The target is an N-acetyltransferase domain-containing protein, possibly just one domain of it.

Target sequence: MIKIIKCDSENIDFKNLIIELDKSLAITDGAEMHDFYHQFNVGKYENCLVAYLDGVPVGSGAIKSLGEEYKNTAVEIKRMYVLPMYRRKGIAQQVLATLEQWAKELGFSYAQLETGINQTDAIALYKKLNYYVIPNYGQYIGVTESVCLKKDL

Starting design, a 71-residue minibinder: DENERTARYLAENPEEMREYFEGFLRFHLRRLIKHAGKGDEEKLRRAERNFRLFAPFMVRVFELYLELAEQ

The site includes a helical stretch of the target bearing Glu32, Met33, Phe36 and Phe40, a loop at Glu68 to Tyr70, and a long loop from Ile134 to Glu145. All structures and binding effects here come from computation, not measurement. Each candidate changes binder residues in the best design so far and is compared with it.

## Candidate 1: position 53

p.Leu53Ile is predicted to help binding. In helix 3, leucine only grazes target Gly142 and Thr144, whereas isoleucine rests against Gly142, as binder Phe24 now does too. Branching nearer the backbone may suit this flat piece of loop. The change is kept.

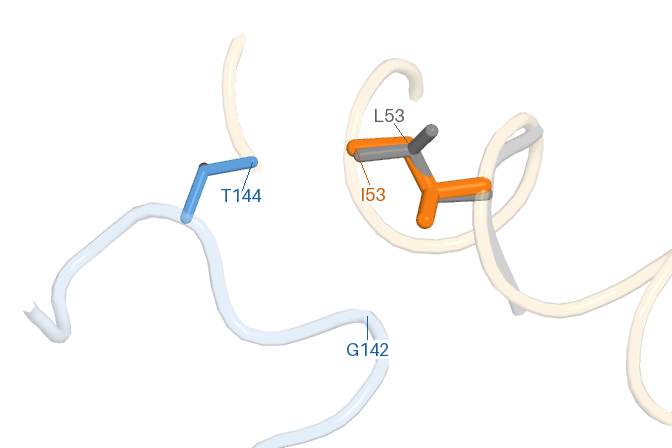
p.Leu53Ile beside target Gly142 and Thr144, with the old side chain gray, the new one orange and target residues blue. Each close-up shows one of several predicted models, with close polar atoms joined by dashes; only those that persist from model to model count as bonds in the text.

## Candidate 2: position 46

The predicted effect of p.Arg46Lys on binding is unfavorable. Both helix 3 side chains lie against target Glu145, but lysine loses arginine's hydrogen bonds to the side chain and backbone of target Thr144. Positive charge alone appears insufficient, so arginine stays.

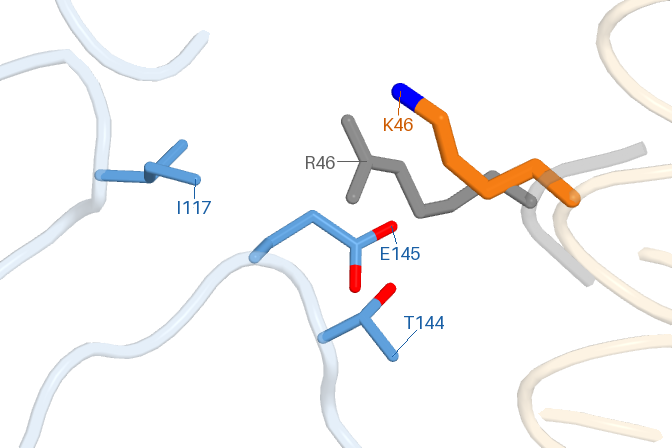
p.Arg46Lys with target Ile117, Thr144 and Glu145.

## Candidate 3: position 2

p.Glu2Pro probably makes a better binder. At the start of helix 1, glutamate hydrogen-bonds to target Tyr70 and touches Tyr137; proline meets target Pro135 instead. Binder Phe24 also moves from target Gly142 to Phe36, Phe40 and Gln139. Proline suits a helix's first turn, and the nonpolar contacts may outweigh the lost bond. It carries forward.

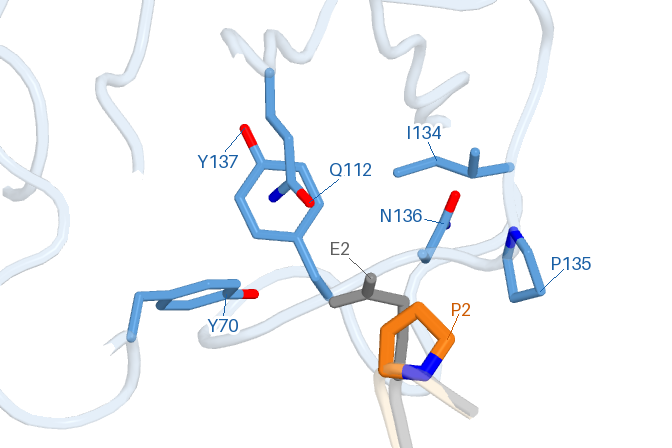
p.Glu2Pro with target Tyr70, Ile134, Pro135 and Tyr137.

## Candidate 4: position 49

p.Arg49Leu is expected to impair binding severely, and the complex can no longer be placed reliably. This helix 3 arginine only brushes target Thr144, so its contacts do not explain the size of the loss. The change is dropped.

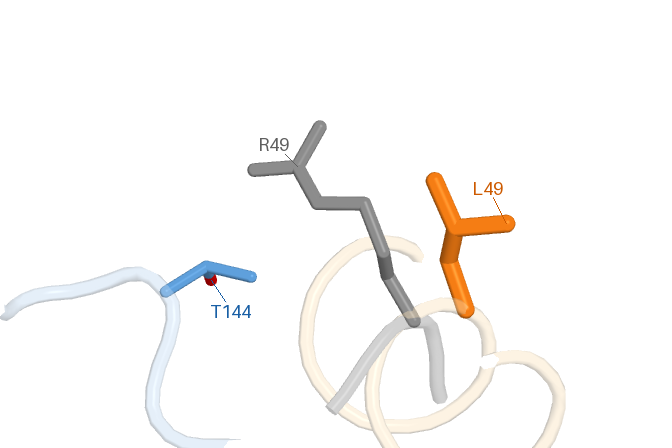
p.Arg49Leu, overlaid on the earlier design's pose, near target Thr144.

## Candidate 5: positions 23, 24 and 66

Together, p.Gly23Thr, p.Phe24His and p.Leu66Glu give a computed gain in affinity. In helix 2, threonine reaches target Phe40, where glycine had no lasting contact. Histidine keeps phenylalanine's contacts with target Phe36 and Gln139 but gives up Phe40. Position 66, in helix 3, stays off the interface. Some contacts elsewhere disappear, including binder Lys34's salt bridge to target Glu32. No single change can be credited, and all three are kept.

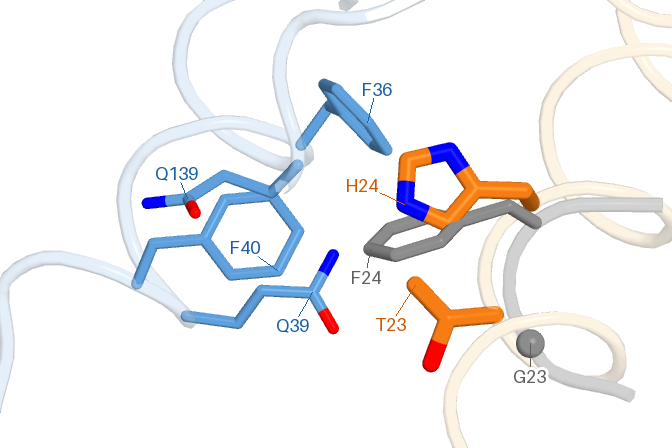
p.Gly23Thr and p.Phe24His with target Phe36, Gln39, Phe40 and Gln139.

## Candidate 6: positions 3 and 24

In the model, p.Asn3Thr with p.His24Ile seems to favor complex formation. Threonine, in helix 1, retains asparagine's contact with target Ile141 and adds a hydrogen bond to the Asn136 backbone. Isoleucine keeps target Phe36 and Gln139 and recovers Phe40, a plausible match of nonpolar surfaces. Binder Thr6 gains a bond to the backbone of target Gly138, while binder Arg46 loses its backbone bond to Thr144. The pair carries forward, their separate shares unknown.

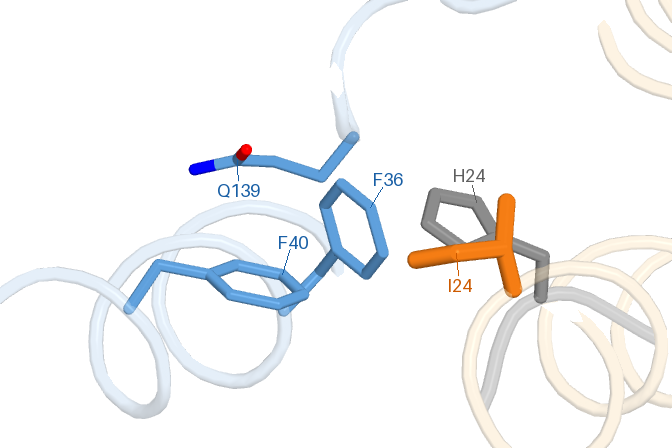
p.His24Ile with target Phe36, Phe40 and Gln139.

## Candidate 7: position 5

p.Arg5Tyr is predicted to hurt binding. The helix 1 arginine lies along target Glu69 and Tyr70. Tyrosine still touches Glu69 and bonds to its backbone, but leaves Tyr70, and binder Tyr9 loses target Glu68. A flexible, positive side chain may suit this acidic loop better, and arginine stays.

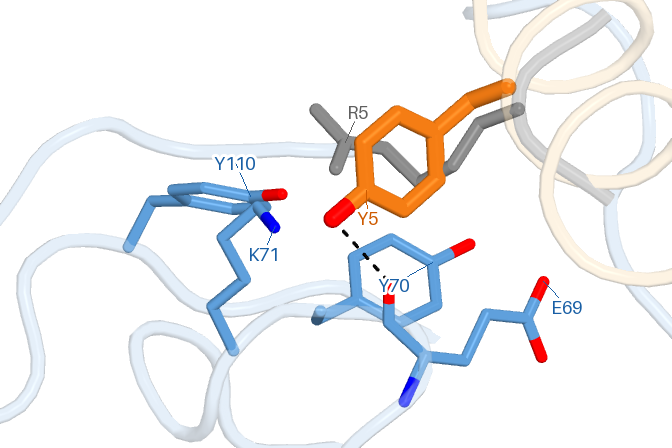
p.Arg5Tyr with target Glu69, Tyr70, Lys71 and Tyr110.

## Candidate 8: positions 20, 46 and 53

The computed effect of p.Tyr20Thr, p.Arg46His and p.Ile53Val is strongly unfavorable. In helix 2, the short threonine loses tyrosine's hydrogen bond to the backbone of target Gly138 and only skims Phe40. Histidine bonds to target Glu145 in place of Thr144, while valine still meets Gly142. Binder Thr3 also loses both its contacts. The lost hydrogen bonds are plausible causes, and the set is discarded.

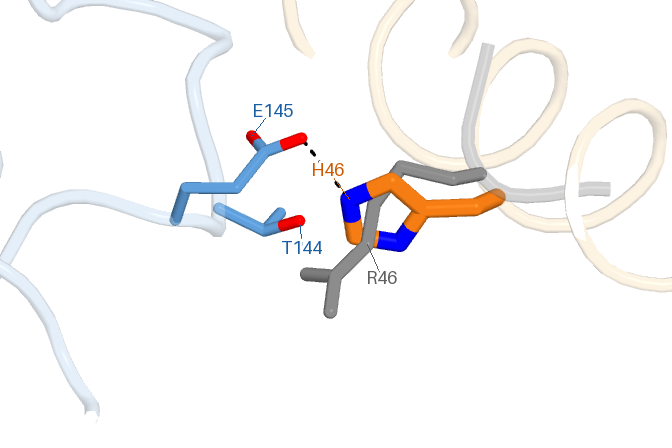
p.Arg46His with target Thr144 and Glu145.

## Candidate 9: position 54

p.Phe54Trp probably makes a much worse binder. The helix 3 phenylalanine sits at the fringe of target Ile141 and Gly142. With tryptophan the binder docks differently, placing the ring against target Ile123, Val133 and Val147. The larger ring may not fit the original arrangement, and it is not kept.

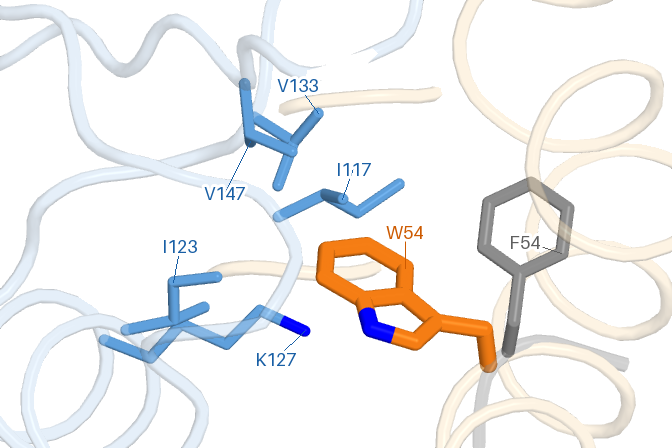
p.Phe54Trp, with the old binder overlaid on the new pose, near target Ile123, Val133 and Val147.

## Candidate 10: position 53

p.Ile53Val alone makes little or no difference to predicted binding. Both beta-branched side chains rest on target Gly142, so isoleucine's extra carbon seems dispensable. Valine is therefore an unlikely cause of the loss in candidate 8. Isoleucine remains.

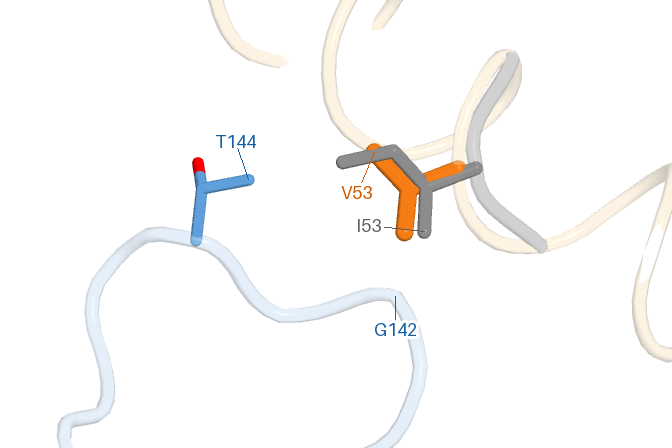
p.Ile53Val with target Gly142 and Thr144.

## Candidate 11: positions 2 and 31

p.Pro2Phe with p.Arg31Tyr gives a large computed loss in affinity. Like proline, phenylalanine contacts target Ile134 and Pro135. In helix 2, tyrosine touches target Glu32 and hydrogen-bonds to Glu145, but cannot replace arginine's salt bridges to both. Binder Lys43 gains a bridge to Glu32, yet binder Thr3 and Thr6 lose their bonds to the target backbone. Either change could be responsible, and neither is kept.

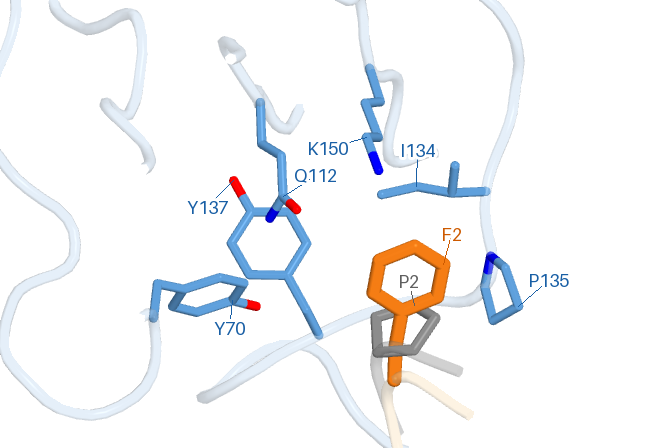
p.Pro2Phe with target Tyr70, Ile134, Pro135 and Tyr137.

## Candidate 12: positions 46 and 57

p.Arg46Ala with p.Phe57Met seems to strongly disfavor the modelled complex. Alanine is too short to keep arginine's contacts with target Thr144 and Glu145. Methionine, also in helix 3, preserves phenylalanine's contact with target Ile141. Binder Thr3 and Thr6 again lose their backbone bonds. Removing arginine is a likely contributor, though methionine is not cleared. Both are dropped.

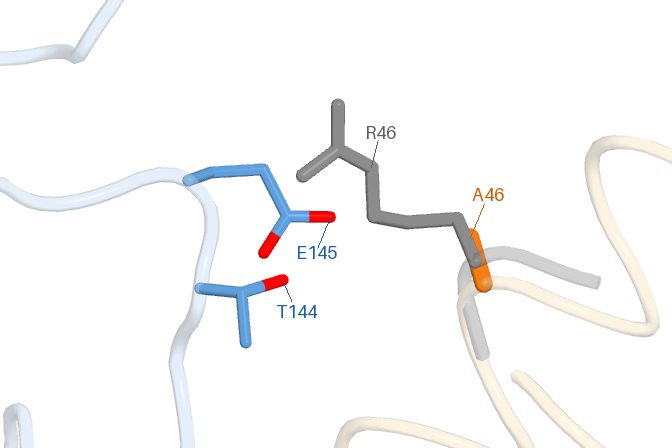
p.Arg46Ala with target Thr144 and Glu145.

## Candidate 13: positions 5, 20 and 46

p.Arg5Asn, p.Tyr20Leu and p.Arg46His are together predicted to hurt binding badly. Asparagine leaves target Glu69 and Tyr70. Leucine meets target Phe40 and Gln139 but has no hydroxyl to bond with Gly138, and histidine again trades the bond to Thr144 for one to Glu145. Contacts weaken on all three binder helices, so the cause may be shared. None carries forward.

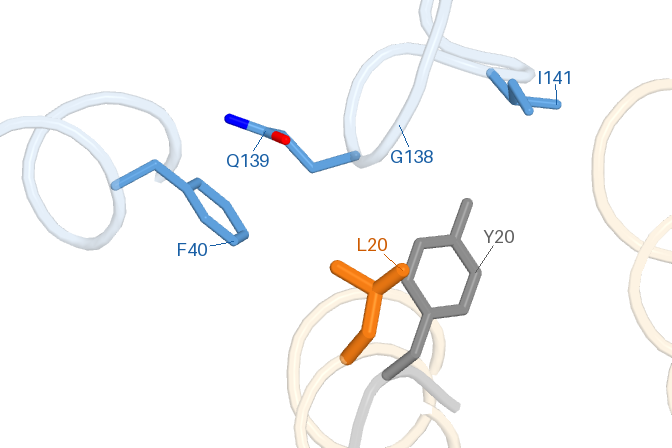
p.Tyr20Leu with target Phe40, Gly138, Gln139 and Ile141.

## Candidate 14: positions 1, 3 and 54

The predicted effect of p.Asp1Val, p.Thr3Leu and p.Phe54Tyr is very unfavorable. At the binder's N-terminus, valine loses aspartate's faint contact with target Pro135. Leucine still touches target Ile141 but cannot hydrogen-bond to Asn136, and binder Thr6 loses its bond to target Gly138. Tyrosine stays as peripheral as phenylalanine. A looser helix 1 may explain the result, and the set is dropped.

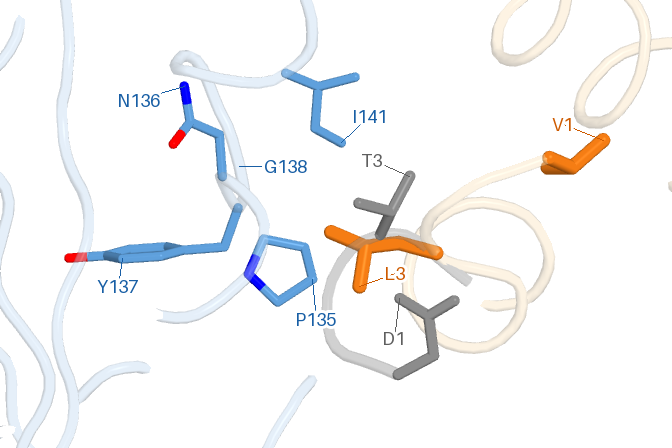
p.Asp1Val and p.Thr3Leu with target Pro135, Asn136, Gly138 and Ile141.

## Candidate 15: positions 5, 27 and 50

p.Arg5Glu, p.Phe27Ser and p.Asn50Asp probably make a far worse binder, with no dependable placement on the target. Beforehand, binder Arg5 lies by target Glu69, binder Phe27 covers target Met33 and Phe36, and binder Asn50 hydrogen-bonds to target Thr144 and Glu145. Two new negative charges near glutamates and the loss of an aromatic ring could each contribute. All are discarded.

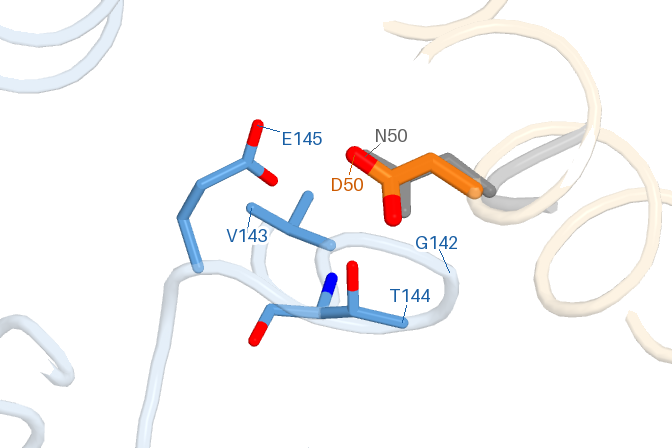
p.Asn50Asp, overlaid on the earlier design's pose, with target Gly142, Val143, Thr144 and Glu145.

## Candidate 16: position 6

p.Thr6Arg is expected to leave binding about the same. In helix 1, threonine's hydrogen bonds to target Glu69 and Gly138 give way to a salt bridge with Glu69 and contact with Gly138, while contact with Ile141 persists. Binder Thr3 loses its contacts, so gains and losses may cancel. Threonine stays.

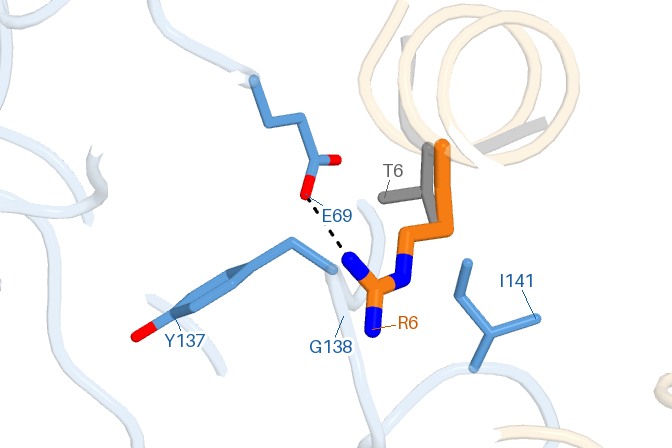
p.Thr6Arg with target Glu69, Tyr137, Gly138 and Ile141.

## Candidate 17: position 46

p.Arg46His alone gives a computed loss in affinity. Histidine bonds to target Glu145 but loses Thr144, and binder Asn50 slips off target Val143. As with lysine, the missing bond to Thr144 may be what matters. The loss is smaller than in candidates 8 and 13, suggesting that their other changes add to it. Arginine stays.

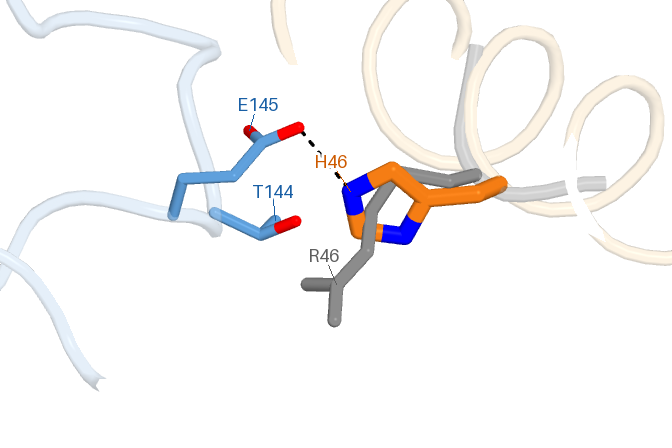
p.Arg46His with target Thr144 and Glu145.

## What the target wants

The best design overall is candidate 6, carrying p.Glu2Pro, p.Asn3Thr, p.Gly23Thr, p.Phe24Ile, p.Leu53Ile and p.Leu66Glu. It is predicted to bind far better than the starting design, with a confidently modelled interface.

Final sequence: DPTERTARYLAENPEEMREYFETILRFHLRRLIKHAGKGDEEKLRRAERNFRIFAPFMVRVFELYEELAEQ

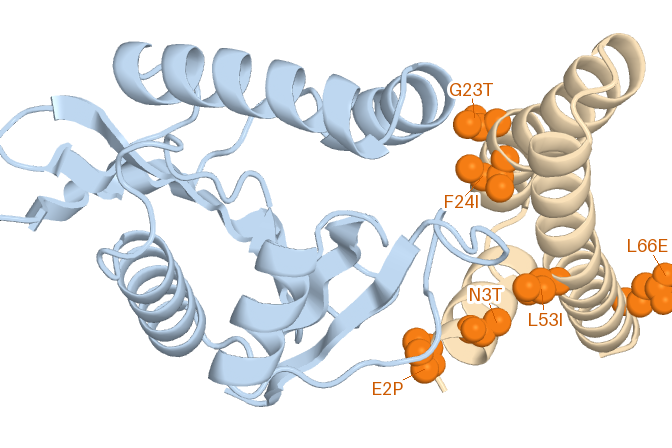
The final complex, with the target pale blue, the binder pale orange and side chains that differ from the start as orange spheres.

The predictions favor a binder that follows the target's long loop with hydrogen-bond donors: binder Thr3 to the Asn136 backbone, Thr6 and Tyr20 to the Gly138 backbone, and Arg46 and Asn50 to Thr144. Arginine at position 6 does about as well as threonine. Nonpolar contacts come from binder Pro2 at target Pro135, isoleucine or valine at 53 over target Gly142, and binder Phe57 on target Ile141. Binder Thr23, Ile24 and Phe27 cover the target's Met33, Phe36 and Phe40 patch, and arginines at 5 and 31 face its glutamates.

Among single changes, the predictions disfavor lysine or histidine at 46, tyrosine at 5, leucine at 49 and tryptophan at 54. Less certainly, because the evidence comes from combined changes, they also argue against removing the hydroxyls at 3 and 20, replacing Phe27 or Arg31, and adding negative charge beside the target's glutamates.